Client: The site I'm looking at has a phenylalanine on a loop, with several antibody side chains gathered around it. The target is the PvuRts1 I-like SET and RING associated domain-containing protein from Clostridium perfringens.

Target: MGNSVKYGIKRNCGDIDSNIRFKYIYEVCNSFGKNYKGFQRGYCNLPFEEEYALWFPKFYENSIWKNELRDNKKFIFEKFIGDLSKSLEMLEDNIAKHRAKRVVFTKKNGMYEFIGIYEIQPEMSRKEGCSVYKRINETIEKIND

Starting antibody Fv: VH: QVQLQESGPGLVKPSETLSLTCTVSGFSLSGYFWHWVRQAPGKGLEWLGVISYLGKTLYNTPFTSRLTISVDTSKNQFSLKLSSVTAADTAVYYCAREYGEYIDHWGQGTLVTVSS VL: EIVLTQSPDFQSVTPKEKVTITCRASQSVGDDLHWYQQKPDQSPKLLIKHATFLASGIPSRFSGSGSGTDFTLTINSLEAEDAATYYCQQSSSEEFTFGQGTKLEIK

The predicted pose of the binder on its target:
């Protein structure tokens, strides 16, 4: 038994006022209009919000990724630890993508919780040699129950 | 340069298992998603399934009972097995790389004929 | 399942003319729609990603437009080498689907 809730991008900028939680990544994706059954890519493009993608970063280091929240969650740094040529390719792909904005959920106490909308910073990313995202919004809008 | 090359038997008997391997060179499997797509002679592209570099799979619904995709990161390869084949499974089989929800590299394709 | 329907199935075309191919999705896919070109006896090649963005190395005579359910691939001034079959593909669902293809032949 679980609850399904539909969400969208809030057009009014303001303080975080929603406590949105999901058990599974695909539930988050489907609440924004995807048609997933459980395959997990760690992100998904939003079908109706062309500038946006969902992202599910893990903020612990593994053998592949190092993701950090910095400056009181104002920034996310994403670094691929492996092959440098792949890291640079992924950085330029992220910068060139029309989906520059990330609606970020992270797992806390077994649930995925919204922590903000972040936008890639091309100049800072190139200087740092990794993808750097700045938080631009702290809320999303509940559209349907 | 990223290169994908399919290999395996070109002829398979009905009811047997079709088995193919994709060898990836010039690039690591890590961080990408790896697909199998087929094309029957004179027909369009048919998506079969995907595997992540960590081994998680998703199959096109009609194939879920017959299809197995696997990955071997130590050999930089991923594989397809399709059981209980019929003449309808005769096709060119492509392996492919996904990044950003689109396929950015395709293998050369290998024709597999299912015939007695 | 999200079904992609291309139109036309086949078109005989004249060089230097403008060619338009459409792809219609059975439900909205946003801009999660990509185009591929397949020349005879060759593998498919990525042409356009995310509805409107040209892939690396693709000539500027190719363009894509649309969002939601209705998408268009345009070849602004057809070259003889553009004789090929064109496929749209959606990634709004985790299972990919392809359109049935549109074959262009030179008159």
């Amino acid at each position: 038994m679980g609850n399904s809730v539909k969400y969208g991008i809030k057009r009014n900028c303001g303080d975080i006022d929603s406590n949105i939680r999901f058990k599974y990544i695909y539930e988050v994706c489907n609440s924004f209009g995807k048609n997933y059954k459980g395959f997990q890519r760690g992100y998904c493009n939003l079908p109706f919000e062309e500038e946006y993608a969902l992202w599910f970063p893990k903020f612990y280091e593994n053998s592949i990724w190092k993701n950090e929240l910095r400056d009181n969650k104002k920034f996310i740094f994403e670094k691929f630890i492996g092959d440098l040529s792949k890291s640079l390719e992924m950085l330029e792909d992220n910068i060139a993508k029309h989906r520059a904005k990330r609606v970020v959920f992270t797992k806390k106490n077994g649930m995925y919780e919204f922590i903000g909308i972040y936008e890639i910073q091309p100049e800072m990313s190139r200087k740092e040699g990794c993808s750097v995202y700045k938080r631009i919004n702290e809320t999303i809008e509940k559209i349907n129950d | 340069q990223v290169q994908l090359q399919e290999s395996g038997p070109g002829l398979v008997k009905p009811s047997e298992t079709l088995s193919l391997t994709c060898t990836v060179s010039g690039f690591s499997l890590s961080g990408y998603f790896w697909h199998w797509v087929r094309q029957a002679p004179g027909k369009g592209l048919e998506w079969l399934g995907v595997i992540s570099y960590l081994g998680k799979t998703l199959y096109n619904t009609p194939f879920t009972s017959r299809l197995t995709i696997s990955v071997d990161t130590s050999k930089n390869q991923f594989s397809l097995k399709l059981s209980s084949v019929t003449a309808a499974d005769t096709a060119v089989y492509y392996c492919a790389r996904e990044y950003g929800e689109y396929i950015d590299h395709w293998g050369q394709g290998t024709l597999v004929t299912v015939s007695s | 399942e999200i079904v992609l329907t291309q139109s036309p199935d086949f078109q005989s075309v004249t060089p230097k003319e403008k060619v338009t191919i459409t792809c219609r999705a059975s439900q909205s896919v946003g801009d999660d729609l990509h185009w591929y070109q397949q020349k005879p006896d060759q593998s498919p090649k990525l042409l356009i990603k995310h509805a409107t963005f040209l892939a690396s190395g693709i000539p500027s005579r190719f363009s894509g437009s649309g969002s939601g359910t209705d998408f268009t691939l345009t070849i602004n001034s057809l070259e003889a080498e553009d004789a090929a079959t064109y496929y749209c593909q959606q990634s709004s669902s985790e299972e990919f689907t392809f359109g049935q293809g549109t074959k262009l032949e030179i008159k």

Consultant: That is target Phe39, numbering sequentially along each chain, including VH and VL. Every structure and outcome here is computed, with no experiment behind it.

Client: The first trial makes VL S92A and E94S in CDR-L3. Ser92 grazes the target around Lys34, while Glu94 hydrogen-bonds to the backbone of target Lys37, Gly38 and Phe39. Can the pair be regarded as beneficial?

Consultant: No, it is predicted to be detrimental, so the start stays. No reliable pose emerges, leaving no contacts to explain why.

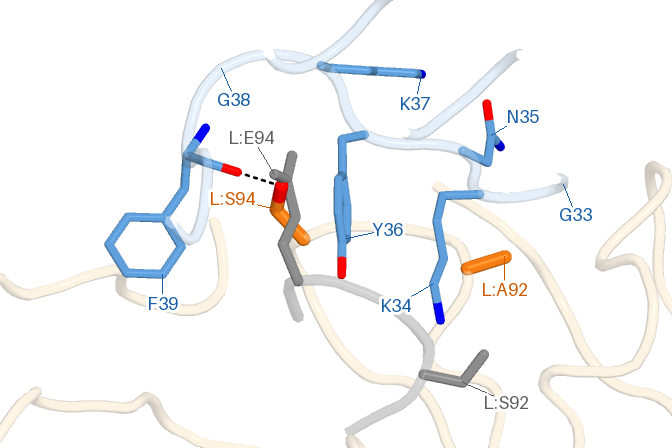
VL S92A and E94S by target Gly33 to Phe39, with old side chains gray, new ones orange and target residues blue. In every panel, a dashed line is a polar contact in that particular model; a bond that most other predictions lack is treated as absent in the text.

Client: In CDR-H3, VH Tyr99 rests against target Met90 and Asp93 on a helix. Can I order Y99I without worrying about losing binding?

Consultant: Yes, predicted binding improves greatly, making this the best design so far. Ile99 keeps the Met90 contact, and a compact hydrophobic side chain probably fits there better than a bulky phenol.

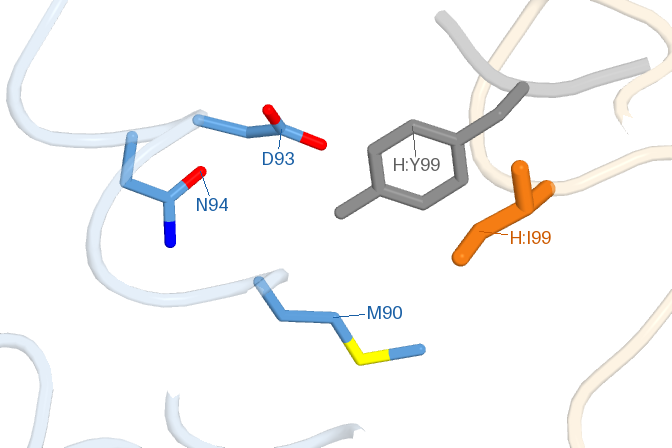
VH Y99I near target Met90, Asp93 and Asn94.

Client: VH Leu58, in CDR-H2, touches target Phe39. Is L58F something I'd regret ordering?

Consultant: Probably; modelled binding gets worse, so leucine stays. Phe58 finds no stable contact and the pose shifts, suggesting the ring is too large here.

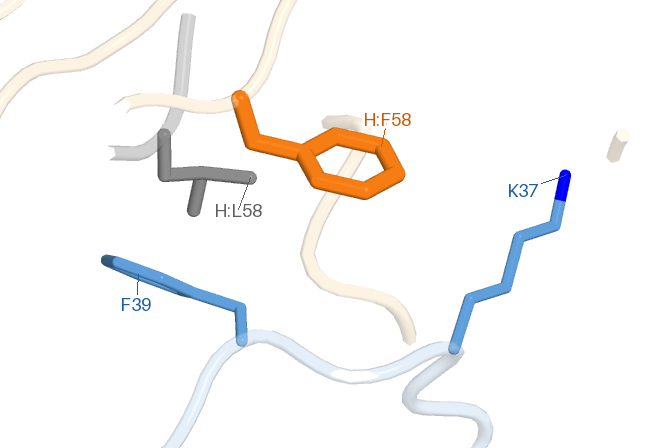
VH L58F near target Lys37 and Phe39.

Client: VL Ser92 now has a backbone hydrogen bond with target Lys34. How's binding affected by S92D?

Consultant: Positively, in the prediction, and the mutation is carried forward. Asp92 forms a salt bridge with Lys34 and a backbone hydrogen bond with target Tyr36. The charge pairing likely explains the gain.

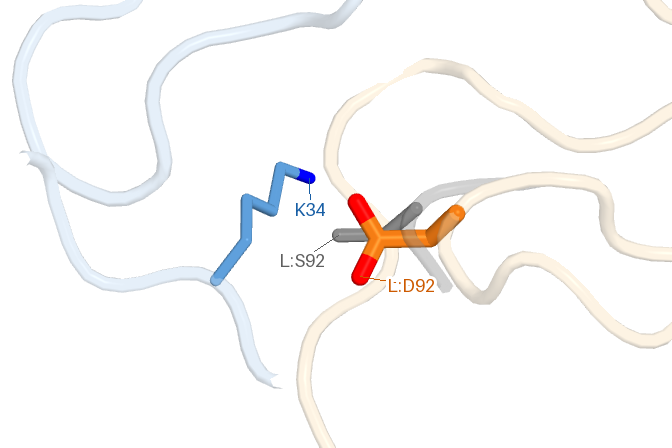
VL S92D beside target Lys34.

Client: VL Glu94 holds the target's Phe39 loop, and VL Phe96 lies against target Arg41. Does binding survive E94S with F96L intact?

Consultant: No, it is predicted to weaken sharply, and both are dropped. Ser94 only skims the loop and Leu96 has no steady partner. Both may be too short, though their effects can't be separated.

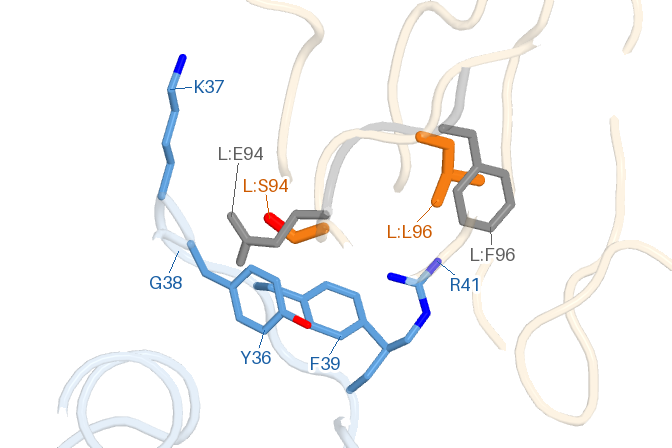
VL E94S and F96L near target Tyr36 to Phe39 and Arg41.

Client: VH Val50 also touches target Phe39. Is V50N beneficial when paired with VL E94D on that same loop?

Consultant: No, the pair is computed to be detrimental and isn't kept. Asn50 leaves Phe39 and just brushes target Arg41, while Asp94 bonds to the backbone of only Lys37 and Gly38. Lost hydrophobic cover or shorter reach could be responsible.

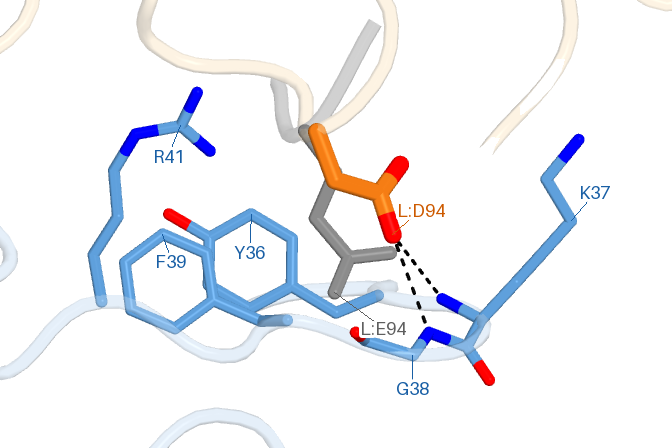
VL E94D near target Tyr36 to Phe39 and Arg41.

Client: VL Asp31, in CDR-L1, bonds to target Asn45 and Arg99, and VL Asp92 pairs with target Lys34. Can I safely order D31Y with D92S?

Consultant: Yes, binding is expected to hold steady, though the best design so far stays. Tyr31 lies against target Glu50 and His98, and Ser92 hydrogen-bonds to Lys34. These contacts may offset the lost salt bridges.

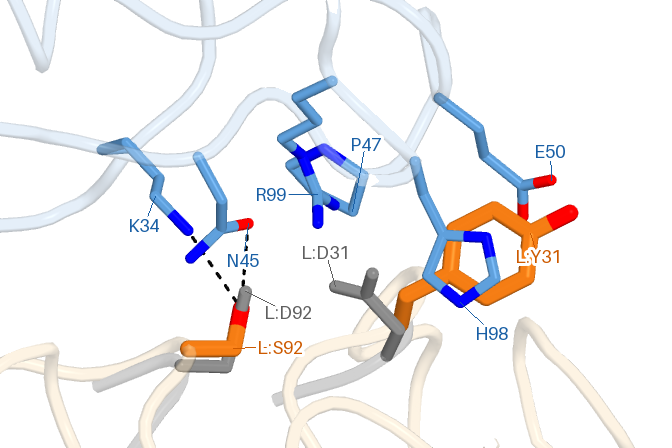
VL D31Y and D92S near target Lys34, Asn45, Glu50, His98 and Arg99.

Client: VH Leu58 sits on target Phe39, and VL Gly30 hardly reaches target Arg99. Would I regret L58N with G30T?

Consultant: No, predicted binding improves, and both go forward. Asn58 still touches Phe39, while Thr30 hydrogen-bonds to target Asn45 and nestles against Arg99. Those added contacts could explain it, but this trial alone can't assign credit.

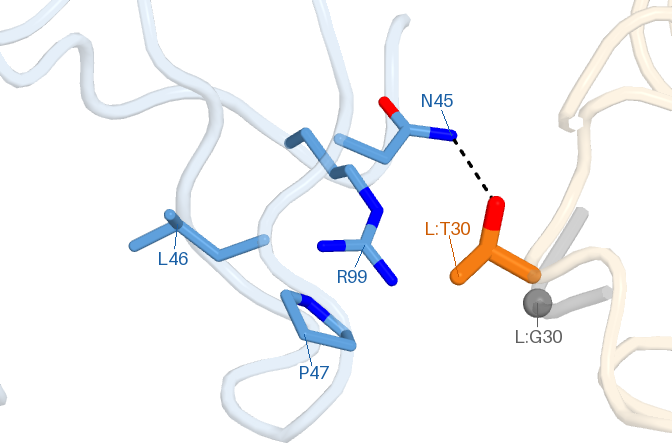
VL G30T near target Asn45, Leu46, Pro47 and Arg99.

Client: VH Asp104, in CDR-H3, makes a salt bridge with target Lys86. How's binding affected by D104G?

Consultant: Very negatively, as modelled, so aspartate stays. Gly104 has no lasting contact, and VH Ile99 comes away from target Phe80 and Met90. Losing the charge and adding flexibility probably unsettles the CDR.

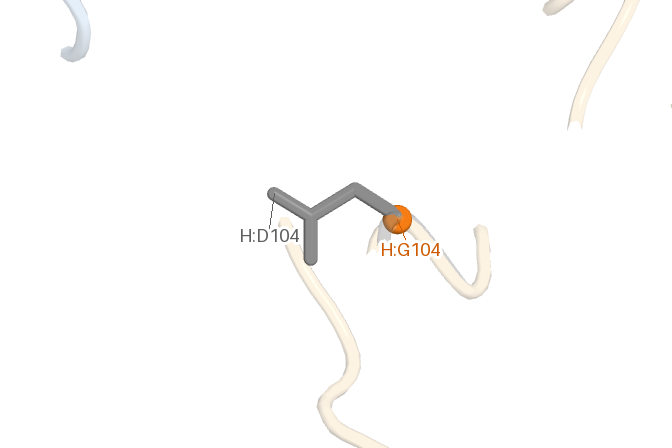
VH D104G, with the old binder laid onto the new pose and no target residue close enough to draw.

Client: VL Thr30 touches target Asn45 and Arg99, and VL Glu94 still grips the Phe39 loop. Does binding survive T30Q with E94V?

Consultant: No, computed binding falls steeply, and neither is kept. Gln30 still reaches both partners, but Val94 touches only target Tyr36. Valine's side chain can't accept hydrogen bonds, a plausible cause, though the pair doesn't isolate it.

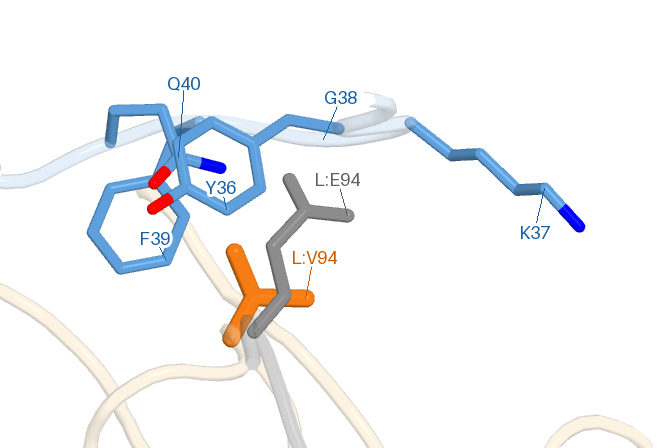
VL E94V beside target Tyr36 to Gln40.

Client: VH Asn58 contacts target Phe39. Can reverting it, N58L, be regarded as beneficial?

Consultant: No, it is predicted to be inconsequential, so Asn58 stays. Leucine touches Phe39 too. With the two interchangeable, VL G30T probably supplies the earlier gain.

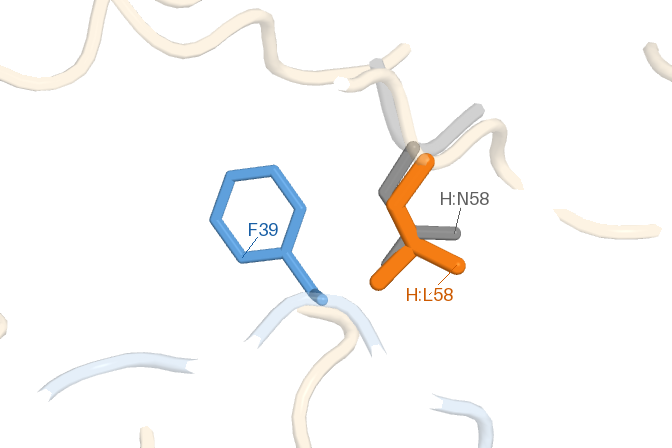
VH N58L beside target Phe39.

Client: VL Asp32 hydrogen-bonds to target Asn45, and VL Glu94 to the Phe39 loop. Can I order D32S with E94D without worry?

Consultant: Yes, modelled binding holds steady, though neither is adopted. Ser32 keeps the Asn45 bond, and Asp94 holds the backbone of target Lys37 and Gly38. A shorter acid seems tolerable, which casts suspicion on VH V50N in the earlier pairing.

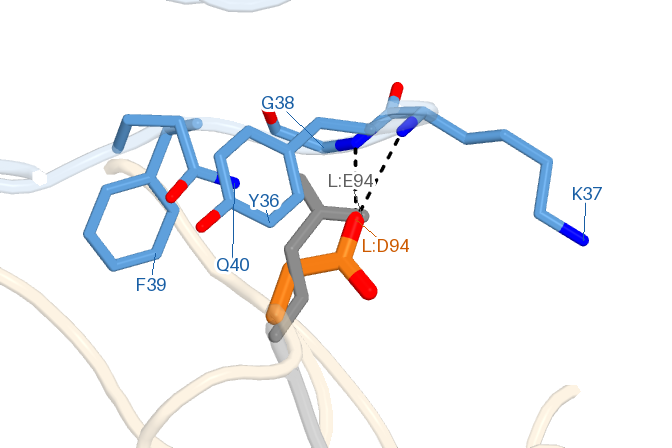
VL E94D beside target Tyr36 to Gln40.

Client: VH Asn58 touches target Phe39, and VH Glu101 in CDR-H3 now only grazes target Arg41, Tyr43 and Cys44. Would I regret N58L with E101K?

Consultant: No, predicted binding improves, and this becomes the best design so far. Leu58 keeps Phe39, and Lys101 lies along Arg41. Since N58L alone is neutral, E101K likely earns the credit. The contacts don't fully explain it, as lysine and arginine are both positive.

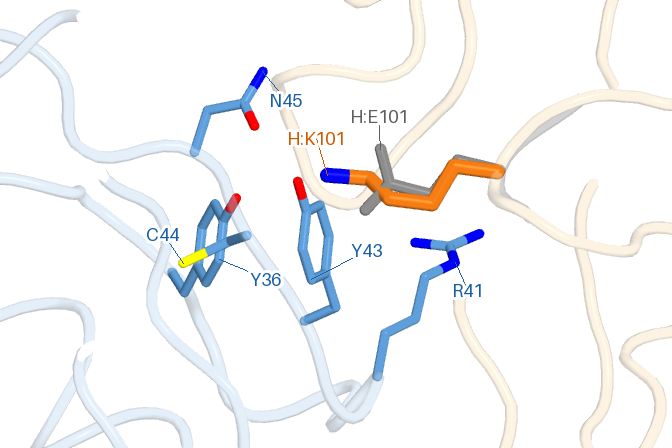
VH E101K near target Tyr36, Arg41, Tyr43, Cys44 and Asn45.

Client: VH Phe27, in CDR-H1, has no consistent target contact at this stage. How does F27N affect binding?

Consultant: It doesn't, really, in the prediction, so Phe27 stays. Asn27 finds no partner either, suggesting a peripheral position.

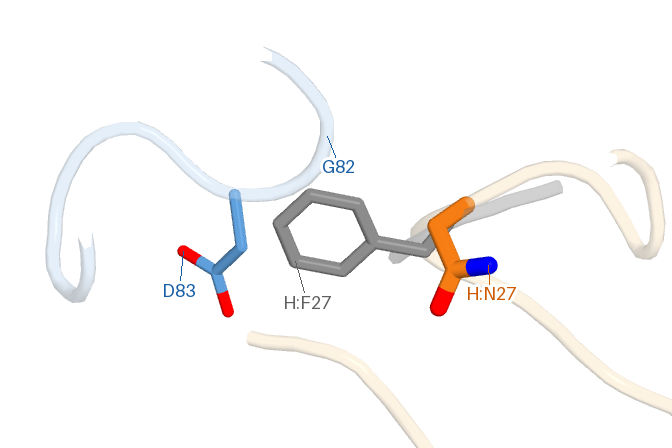
VH F27N near target Gly82 and Asp83.

Client: VH Gly31 has a backbone hydrogen bond with target Ser63, and VL Phe53 in CDR-L2 covers target Ala96 and Lys97. Does binding survive G31N with F53L intact?

Consultant: Yes, intact as modelled, but neither goes forward. Asn31 meets target Ile64 and Leu53 meets target Asp93, apparently an even trade.

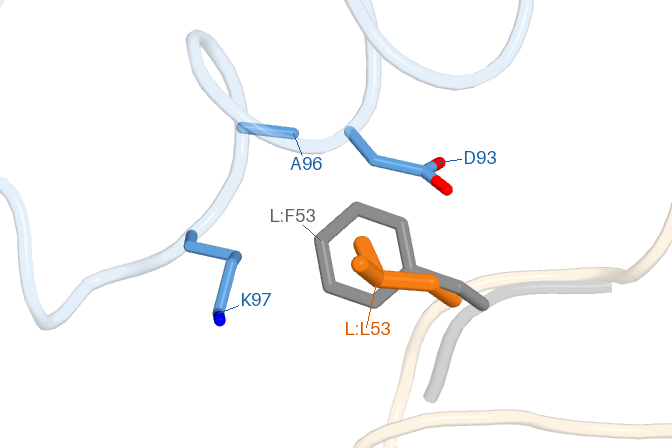
VL F53L near target Asp93, Ala96 and Lys97.

Client: With VH Leu58 on target Phe39 and VL Phe53 on target Ala96 and Lys97, is L58N plus F53L beneficial?

Consultant: No, it is computed to be inconsequential and isn't kept. Asn58 retains Phe39, and Leu53 rests on target Asp93 and Ala96. Both positions seem to allow some variety.

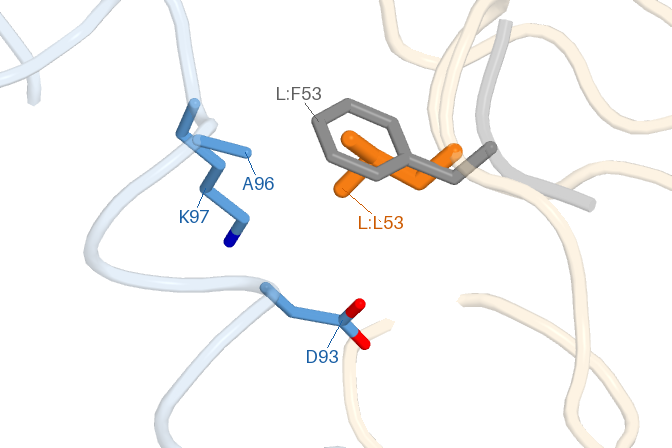
VL F53L beside target Asp93, Ala96 and Lys97.

Client: Which design ranks highest overall?

Consultant: The one with VH Y99I and E101K plus VL G30T and S92D. It is predicted to bind far better than the start, with a confidently modelled interface.

Its sequence: VH: QVQLQESGPGLVKPSETLSLTCTVSGFSLSGYFWHWVRQAPGKGLEWLGVISYLGKTLYNTPFTSRLTISVDTSKNQFSLKLSSVTAADTAVYYCAREIGKYIDHWGQGTLVTVSS VL: EIVLTQSPDFQSVTPKEKVTITCRASQSVTDDLHWYQQKPDQSPKLLIKHATFLASGIPSRFSGSGSGTDFTLTINSLEAEDAATYYCQQSDSEEFTFGQGTKLEIK

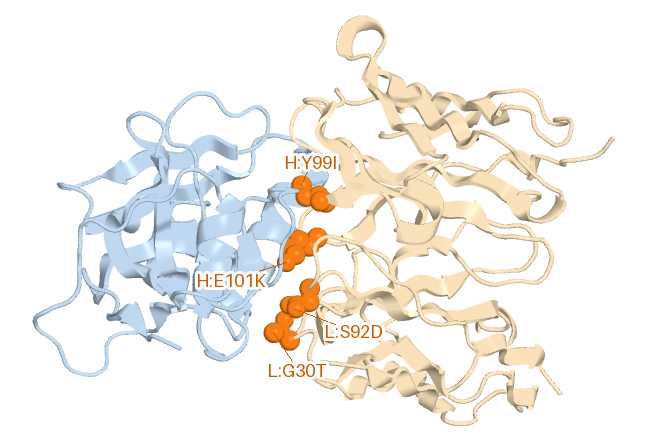
The whole final complex, target pale blue and binder pale orange, with side chains that differ from the start as orange spheres.

Client: So what does this target want from a binder?

Consultant: The predictions favor surrounding target Phe39 with VH Phe33, Val50 and a medium-sized residue at VH 58, either leucine or asparagine. They favor an acid at VL 94 to hold that loop's backbone, although this position is never varied alone.

Other acids meet the target's positive charges: VL Asp92 at Lys34, VH Glu98 at Arg41 and VH Asp104 at Lys86. Acid isn't preferred everywhere, since lysine appears to beat glutamate at VH 101. The predictions also favor a compact hydrophobic residue at VH 99 against target Phe80 and Met90, and threonine at VL 30 to hydrogen-bond with target Asn45.

They argue against phenylalanine at VH 58, tyrosine at VH 99 and glycine at VH 104. Less certainly, because these come in pairs, they disfavor serine or valine at VL 94, asparagine at VH 50 and leucine at VL 96.